The most distinctive residue of this site was an aspartate on a helix just beyond a short glycine–valine–proline loop, a negative charge set among exposed leucines. It belonged to a type II secretion system F family protein from Enterobacteriaceae, possibly represented here by a single domain, and the binder was an antibody Fv. All structures and binding effects described below came from computation, and none was measured.

Target sequence: HRFHAMLLRVALIGPLICAINSARYLRTLSILQSSGVPLLDGMNLSTESLNNLEIRQRLANAAENVRQGNSIHLSLEQTAIFPPKLLYMGA

Starting design: VH: QVQLQQSGAELVKPGASVKLSCTPSGFSSGKLILQWVKQRPEQGLEWIGRILLILDLAKYDPKFQGKATITADTSSNTAYLQLSSLTSEDTAVYYCASTKIERGKRIGLDYWGQGTTVTVSS VL: DIEMTQSPSSLGVSVGEKVTMSCKSSQNLFDSYYKENYLAWYQQKPGQSPKLLIYWASTRYSGVPDRFTGTGSGTDFTLTISSVKAEDLAVYYCQQDYGLHVTFGAGTKLELK

The predicted pose of the binder on its target:
Amino acid sequence: HRFHAMLLRVALIGPLICAINSARYLRTLSILQSSGVPLLDGMNLSTESLNNLEIRQRLANAAENVRQGNSIHLSLEQTAIFPPKLLYMGA
Amino acid sequence: QVQLQQSGAELVKPGASVKLSCTPSGFSSGKLILQWVKQRPEQGLEWIGRILLILDLAKYDPKFQGKATITADTSSNTAYLQLSSLTSEDTAVYYCASTKIERGKRIGLDYWGQGTTVTVSS
Amino acid sequence: DIEMTQSPSSLGVSVGEKVTMSCKSSQNLFDSYYKENYLAWYQQKPGQSPKLLIYWASTRYSGVPDRFTGTGSGTDFTLTISSVKAEDLAVYYCQQDYGLHVTFGAGTKLELK
């Protein structure tokens, strides 16, 4: 039972890390948008506010997709780090 | 009137640290990005890094990683540049400059502080 | 990172002459999202802070005389002073701001003969 409980906590860490990072990213982006920072610049700056390198790379890729003309919603969705509800609220 | 007011000249010894300040005035609180630029005597301009004042969020040129620390005090709307382990190579004028956004795009560094001279001497 | 190469390093001219100086970047500075070249030109007179002259490669900053013209796109940029005045004695720097990382060229020093 202890081993399975430990595995369950390890299995929960990944989603928690994504939830924390996704919330921080969207909050930072919202602040920058309301302050007049252009969207693409805001995405790149919001990525800089994060520590997790894998998440940063996925968000950098999302910013590049936006640069090329793709929607921000689809680009962020494709990172697979955001719960669907959070993307709806961020939109 | 719009200004970037920088702290006064510093004369310091090798190995010490110094902290320079830059305070915007006449700007809206939405002046978000300040740049720090180094200019050694008779030399060109070197970008040190930038800070997003409202978030105290800094980014550095790799060349200045470990040498420079850029911070902000959001309550006083002041940016700081700290230089550590000073050597003669750090003798320079240090400028802060503002990034202006016009029609949703960056236009460049439209306002510059007067510069702060740091002299490192034994 | 993006390298900025300015030429010539210095240039001697007489009052009234046309001056042209070059700035080349190691990467394309045109941003397809913003539809602008993120290249700026600065003038720094002796003992003074730099002043913004040109942004987006060719747009003059407020108060800049129309004798200053920026041209070019992508990787090759030019600053032209159509009729030099004595007050134009300065060092001119180009600067890129693509991707929120700033790089300056080494400067072109304008000297009057």
């Amino acid at each position: 039972h202890r081993f399975h409980a430990m595995l369950l906590r390890v299995a929960l860490i990944g989603p928690l890390i994504c939830a924390i990072n996704s919330a921080r990213y969207l909050r930072t982006l919202s602040i920058l948008q309301s302050s007049g920072v252009p969207l693409l610049d805001g995405m790149n700056l919001s990525t800089e506010s994060l520590n997790n390198l894998e998440i940063r790379q996925r968000l950098a890729n999302a910013a590049e997709n936006v640069r090329q003309g793709n929607s921000i919603h689809l680009s962020l969705e494709q990172t697979a780090i955001f719960p669907p509800k959070l993307l709806y609220m961020g939109a | 009137q719009v200004q970037l007011q920088q702290s006064g000249a510093e004369l310091v010894k090798p190995g010490a640290s110094v902290k320079l300040s830059c305070t915007p005035s006449g700007f809206s609180s939405g002046k978000l990005i300040l740049q720090w630029v180094k200019q050694r005597p008779e030399q060109g301009l070197e970008w040190i890094g930038r800070i997003l004042l409202i978030l105290d969020l800094a980014k550095y040129d790799p060349k200045f990683q470990g040498k420079a620390t850029i911070t902000a005090d959001t309550s006083s709307n002041t940016a700081y540049l700290q230089l550590s382990s000073l050597t003669s190579e750090d003798t320079a004028v240090y400028y802060c400059a503002s990034t202006k956004i016009e029609r949703g795009k960056r236009i460049g560094l439209d306002y510059w502080g007067q510069g702060t001279t740091v002299t490192v001497s034994s | 990172d993006i390298e900025m190469t300015q030429s010539p390093s210095s240039l001697g001219v007489s009052v009234g002459e046309k001056v042209t100086m070059s700035c080349k970047s190691s990467q394309n500075l045109f941003d397809s999202y913003y539809k602008e070249n993120y290249l700026a030109w600065y003038q720094q007179k002796p003992g003074q802070s730099p002043k913004l002259l040109i942004y987006w490669a060719s747009t003059r900053y407020s108060g800049v005389p129309d004798r200053f013209t920026g041209t070019g796109s992508g990787t090759d940029f030019t600053l032209t002073i159509s009729s030099v005045k004595a007050e134009d004695l300065a060092v001119y720097y180009c600067q890129q701001d693509y991707g929120l990382h700033v790089t300056f060229g080494a400067g072109t020093k304008l000297e009057l003969k």

Numbering runs sequentially along each chain, rather than by an antibody convention. Binder residues carry the prefix VH or VL, and unprefixed residues belong to the target. Each variant was made from, and compared with, the best design so far, called the parent.

In the starting model, the aspartate, D41, formed a salt bridge with VH R106 and hydrogen bonds with VL Y34. On one side, VH L52, VH I54 and VH L55 of CDR-H2 covered a largely hydrophobic patch of T28, I31, L32 and L45. On the other, CDR-L1 reached L40, V66 and R67.

## Variant 1: CDR-H1, CDR-H2 and CDR-L1

The mutations were VH L32→M, VH L57→H and VL D31→W. VH L32 had no persistent target contact, VH L57 rested against S49, and VL D31 formed a salt bridge with R67.

The variant ranked far lower, and the starting design remained the parent. The complex could not be modelled reliably, so the new contacts were unknown. Replacing the partner of R67 with a bulky, uncharged ring was a plausible cause, although the other mutations may have contributed.

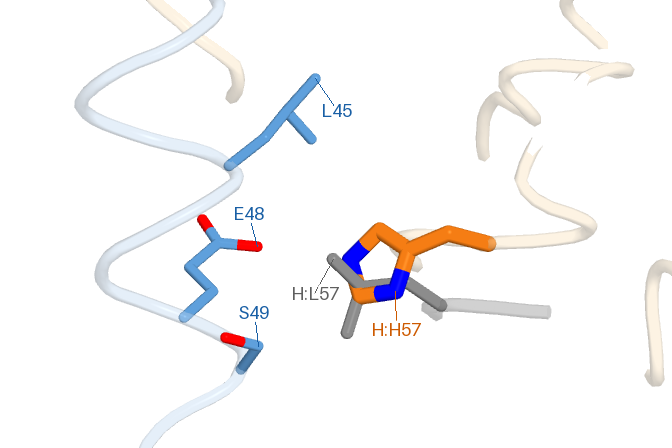
VH L57→H is shown near L45, E48 and S49, with the old side chain in gray, the new one in orange and target residues in blue. Throughout, dashed lines are the polar contacts of just the one model drawn; only those that persist from model to model count as bonds in the text.

## Variant 2: CDR-H1, CDR-H3 and CDR-L3

VH K31→T, VH R103→S and VL G99→S changed positions that had no lasting contact with the target.

Predicted affinity rose, and this variant became the parent. VH T31 now lay against V37, while both serines stayed clear of the target. The short, branched threonine may have suited this small hydrophobic surface better than a long, charged lysine, but its contribution could not be separated from those of the serines.

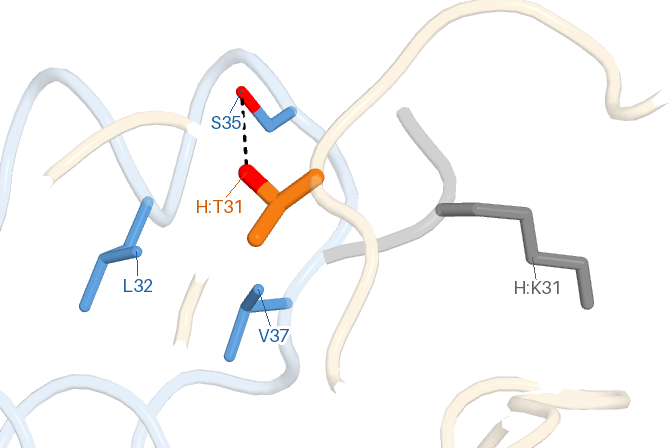
VH K31→T is shown beside L32, S35 and V37, with the old binder superimposed on the new pose.

## Variant 3: VH positions 31 and 50

VH T31→N replaced the threonine touching V37, and VH R50→S replaced the CDR-H2 arginine paired with E48.

The modelled interaction became weaker, and the parent was kept. VH N31 moved its contact to S35, hydrogen-bonding to the backbone, while VH S50 did not reach the target. The new hydrogen bond probably failed to make up for the lost salt bridge and V37 contact.

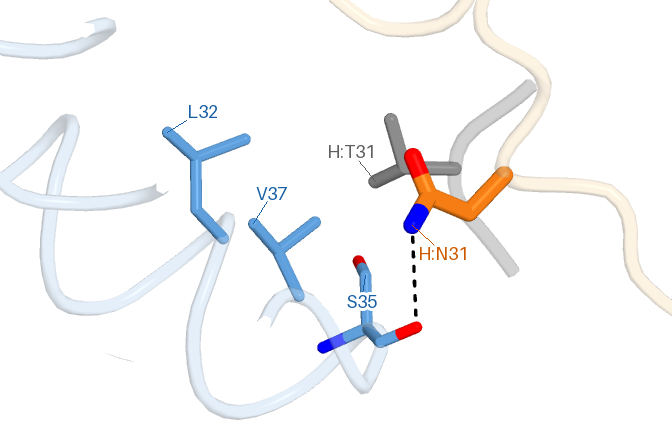
VH T31→N is shown with L32, S35 and V37.

## Variant 4: Position 31 of both chains and CDR-H3

This variant combined VH T31→Y, VH G104→Q and VL D31→S. In the parent, VH T31 touched V37, VH G104 grazed P38, and VL D31 paired with R67.

The combination was computed to be strongly unfavorable and was discarded. VH Y31 lay against S35 and V37, and VH Q104 remained at the fringe of P38. VL S31 lost touch with the target, although neighboring VL S32 gained a hydrogen bond to R67. As in variant 1, a large decline accompanied removal of the aspartate, suggesting that R67 was best met by a negative charge.

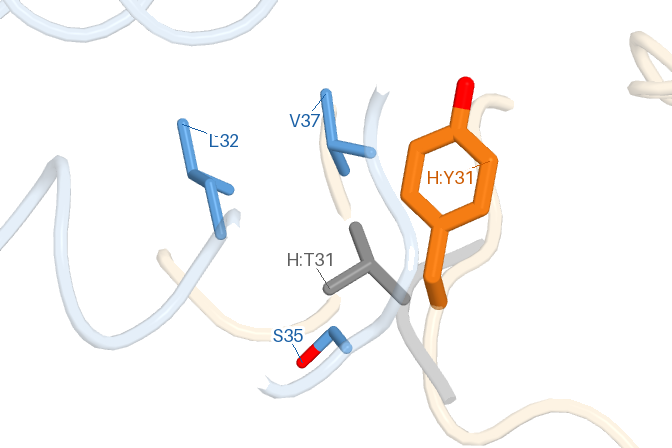
VH T31→Y is shown with L32, S35 and V37.

## Variant 5: Three hydrophobic contacts

VH L55→V shortened a side chain lying on I31 and L32. VL Y33→L replaced the ring covering L40, V66 and R67, and VL L100→F enlarged a CDR-L3 residue touching D41 and L45.

Predicted affinity fell sharply, leaving the parent in place. No dependable binding geometry emerged. All three replacements were hydrophobic, so side-chain shape probably mattered, though the loss could not be assigned to one position.

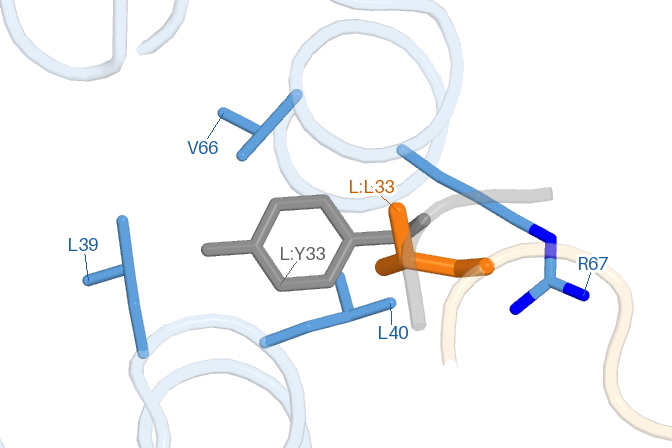
VL Y33→L is shown with L39, L40, V66 and R67.

## Variant 6: CDR-H2, CDR-H3 and CDR-L1

VL Y33→L was tried again, now with VH R50→K and VH G104→R. The tyrosine had covered L40, V66 and R67, the arginine had paired with E48, and the glycine had brushed P38.

This variant also ranked far below the parent and was dropped, with its placement on the target uncertain. The mutation shared with variant 5 cast suspicion on the loss of the aromatic ring, whose flat face could span both hydrophobic residues and an arginine side chain. Lysine's shorter reach toward E48, or crowding by VH R104, remained possible causes too.

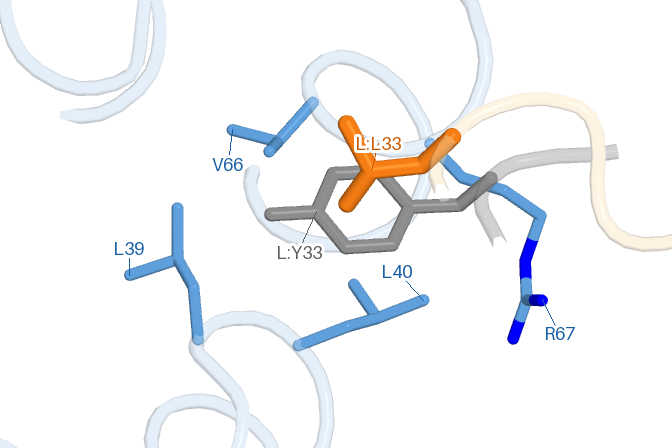
VL Y33→L is shown in this variant alongside L39, L40, V66 and R67.

## Variant 7: VL positions 38 and 101

VL Y38→F in CDR-L1 and VL H101→S in CDR-L3 altered residues that made no regular contact with the target.

The modelled interaction grew stronger, and both mutations were carried forward. Neither new side chain engaged the target, and the contacts of VH T31 with V37 and of VL L100 with D41 disappeared. The contacts therefore did not explain the gain, which may have arisen indirectly through the conformation of the VL loops.

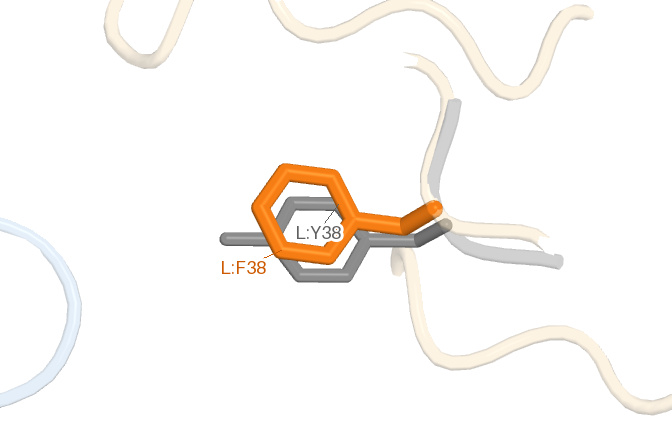
VL Y38→F is shown with no target residue close enough to be drawn.

## Variant 8: VH position 101 and VL position 100

VH I101→V trimmed the CDR-H3 residue resting on P38, while VL L100→S replaced the leucine against L45.

The pair was computed to be highly unfavorable and was not retained. VH V101 still met P38, but VL S100 left L45 and only skimmed E48. VH L55 also came away from I31 and L32, although VH T31 regained V37. Loss of hydrophobic cover on both helices seemed the likeliest explanation.

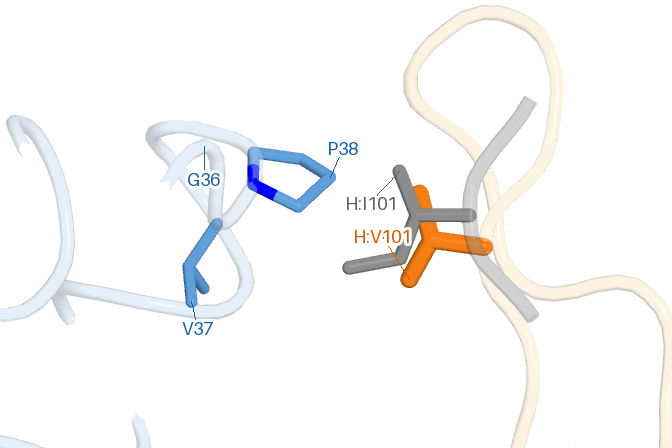
VH I101→V is shown with G36, V37 and P38.

## Variant 9: Along CDR-H3

VH T99→I, VH E102→N and VH L109→M all fell at positions without a consistent target contact.

Predicted affinity was essentially unchanged, so the parent stood. Of the new residues, only VH N102 reached the target, at G36. VH I101 shifted from P38 to V37 and D41, VH T31 touched V37, and VH L52 left L32. These gains and losses may have roughly cancelled.

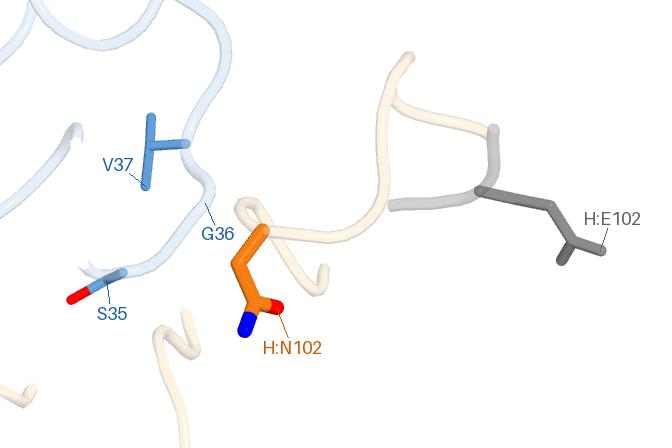
VH E102→N is shown near S35, G36 and V37, with the old binder overlaid on the new pose.

## Variant 10: CDR-H2 and CDR-L3

VH I54→L changed the branching of a residue against I31, and VL L100→N placed an amide where leucine had met L45.

The modelled interaction weakened greatly, and the variant was set aside. VH L54 made only glancing contact with I31 and S35, VL N100 hovered near D41 and N44, and VH L52 lost L32. As in variant 8, a polar residue at VL position 100 gave up L45 while CDR-H2 loosened, suggesting that this hydrophobic surface needed closely fitting nonpolar partners.

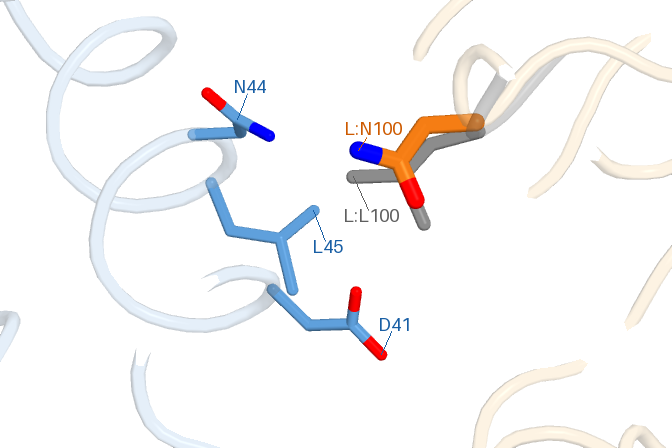
VL L100→N is shown with D41, N44 and L45.

## Variant 11: CDR-H1 and CDR-H3

VH G30→S and VH E102→N, at positions not engaging the target, were combined with VH G104→M at the edge of P38.

The variant ranked higher and became the new parent. VH N102 settled against G36, VH M104 still only grazed P38, and VH S30 made no lasting contact. VH T31 gained a hydrogen bond to the S35 backbone, VH I101 moved from P38 to V37, and VH L52 left L32. Because VH E102→N had brought no net gain in variant 9, the benefit may have depended on its companions. Replacing two flexible glycines might have steadied the VH loops against the target's loop.

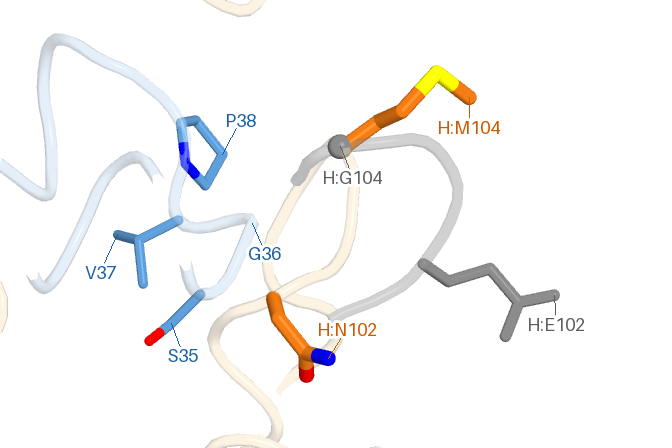
VH E102→N and VH G104→M are shown near S35, G36, V37 and P38, with the old binder superimposed on the new pose.

## Variant 12: CDR-L1 and CDR-L3

The mutations were VL Y34→K, VL Y98→N and VL L100→I. VL Y34 had lain across P38, L40 and D41, hydrogen-bonding to both the side chain and backbone of D41. VL Y98 had lightly touched R67, and VL L100 had rested on L45.

Predicted affinity dropped steeply, the pose was unresolved, and the parent was retained. Although lysine could in principle pair with D41, it would hardly reproduce a ring and hydroxyl that fitted both the aspartate and its hydrophobic surroundings. That loss was a likely cause, with the CDR-L3 mutations possibly adding to it.

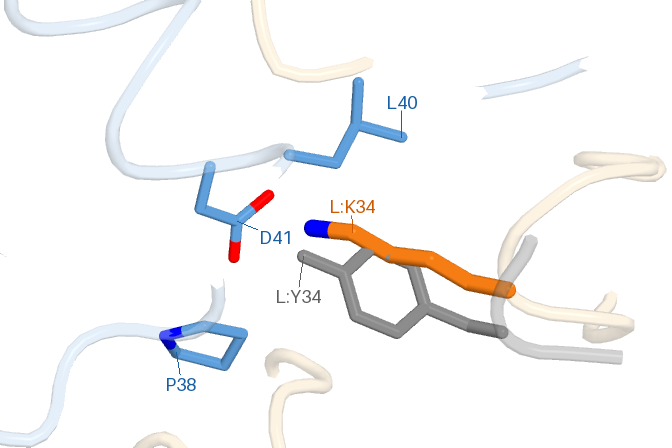
VL Y34→K is shown with P38, L40 and D41, the variant being overlaid on the earlier design's pose.

## Variant 13: VH position 54 and VL position 33

VH I54→Y enlarged a residue now only loosely touching I31, L32 and S35. VL Y33→F removed the hydroxyl from the ring over L40, V66 and R67.

These mutations were computed to be unfavorable and were not kept. VL F33 preserved the tyrosine's contacts, whereas VH Y54 disengaged, and VH T31 exchanged its S35 hydrogen bond for contact with V37. The decline was milder than in the variants carrying VL L33, consistent with a role for the ring. Poor accommodation of VH Y54 or the missing hydroxyl could have accounted for it.

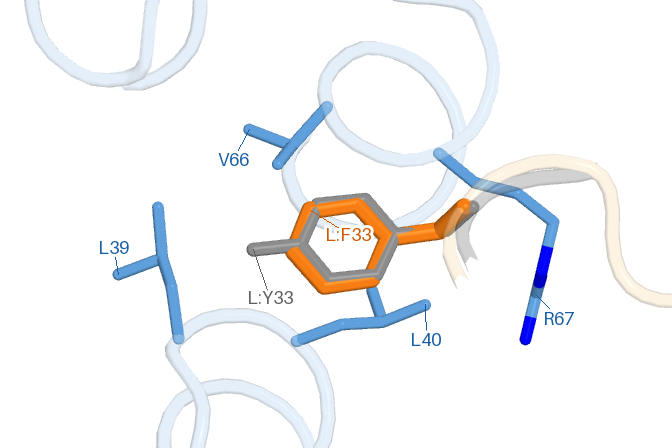
VL Y33→F is shown with L39, L40, V66 and R67.

## Variant 14: CDR-H3 and CDR-L1

VH I101→L altered the residue against V37 and D41. VL S32→G removed a serine hydrogen-bonded to the R67 backbone, and VL Y33→P replaced the ring spanning L40, V66 and R67.

The variant ranked much lower and was rejected. VH L101 kept only V37, VL G32 lost contact, and VL P33 reached only R67. VL Y34 no longer rested against D41, and the VH contacts with S35 and G36 were lost, despite new ones from VH T31 to V37 and from VL L100 to D41. Adjacent glycine and proline residues probably reshaped CDR-L1, compounding the loss of the aromatic ring.

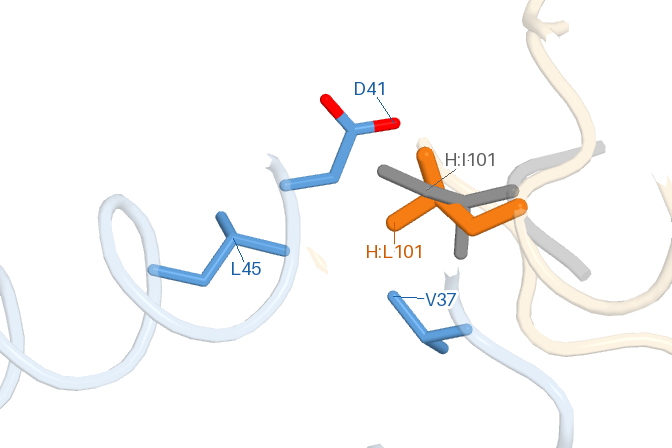
VH I101→L is shown with V37, D41 and L45.

## Variant 15: Basic residues in VH

VH T31→R, VH S103→R and VH M104→K added positive charges near the target's loop. The threonine had hydrogen-bonded to the S35 backbone, the serine had brushed G36 and P38, and the methionine had grazed P38.

Predicted affinity fell, and the parent was unchanged. VH R31 lay against S35 and G36 without the hydrogen bond, VH R103 made no stable contact, and VH K104 stayed marginal to P38. VH N102 lost G36, although VH L52, VH I101 and VH R106 gained contact with L32, P38 and D41, respectively. The uncharged loop probably offered these basic side chains little in return for displacing water.

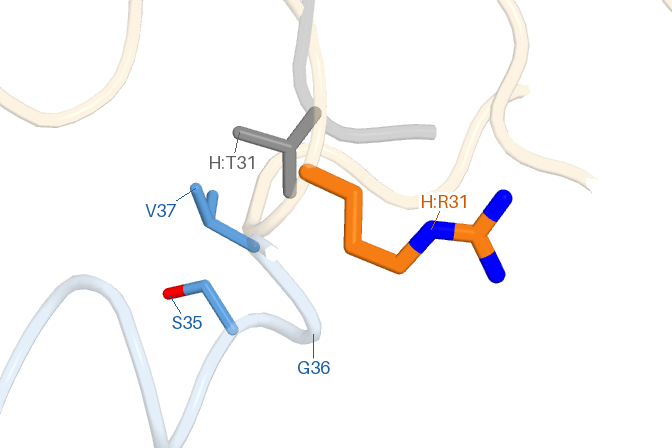
VH T31→R is shown with S35, G36 and V37.

## Variant 16: VH position 102 and VL position 32

VH N102→S shortened the residue against G36, and VL S32→A removed the hydroxyl of the serine bonded to the R67 backbone.

The variant ranked about level with the parent, which was kept. VH S102 still met G36, while VL A32 only lightly touched R67 and Q68. Unless the two effects offset each other, neither the amide nor that hydrogen bond appeared essential.

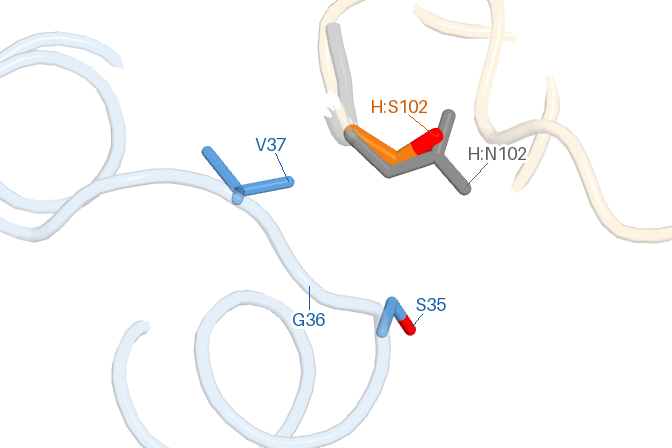
VH N102→S is shown with S35, G36 and V37.

## The resulting design and the preferences of the site

The best design was variant 11, which ranked far above the start and had a confidently modelled interface. It carried VH G30→S, VH K31→T, VH E102→N, VH R103→S, VH G104→M, VL Y38→F, VL G99→S and VL H101→S.

Final design: VH: QVQLQQSGAELVKPGASVKLSCTPSGFSSSTLILQWVKQRPEQGLEWIGRILLILDLAKYDPKFQGKATITADTSSNTAYLQLSSLTSEDTAVYYCASTKINSMKRIGLDYWGQGTTVTVSS VL: DIEMTQSPSSLGVSVGEKVTMSCKSSQNLFDSYYKENFLAWYQQKPGQSPKLLIYWASTRYSGVPDRFTGTGSGTDFTLTISSVKAEDLAVYYCQQDYSLSVTFGAGTKLELK

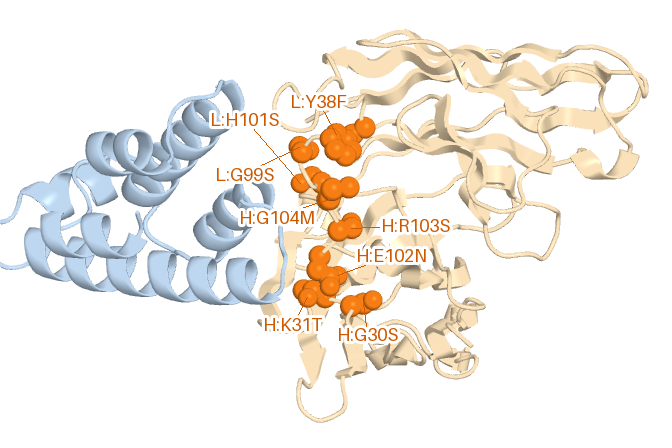
The whole final complex is shown with the target in pale blue, the binder in pale orange and side chains differing from the start as orange spheres.

The predicted gains came from mutating positions that had made little or no target contact. Since every variant combined mutations, preferences at single positions remained inferences.

The predictions favored aromatic residues in CDR-L1, with VL Y33 across L40, V66 and R67 and VL Y34 both covering and hydrogen-bonding to D41. They also favored complementary charges: VL D31 for R67, VH R50 for E48 (joined by VH K59 in the final model), and VH R106, which was never varied, for D41. The hydrophobic surfaces were best matched by VH L55 on I31 and L32, VH I101 on V37, and VL L100 on L45, where every variant carrying a replacement, even a conservative one, ranked far lower. Near S35 and G36, small neutral residues were preferred, namely threonine at VH position 31 and asparagine or serine at VH position 102.

The changes to avoid, according to these predictions, were breaking the salt bridges, removing the CDR-L1 rings, placing polar residues against L45, adding bulk at VH positions 31 and 54, and crowding the target's uncharged loop with positive charge.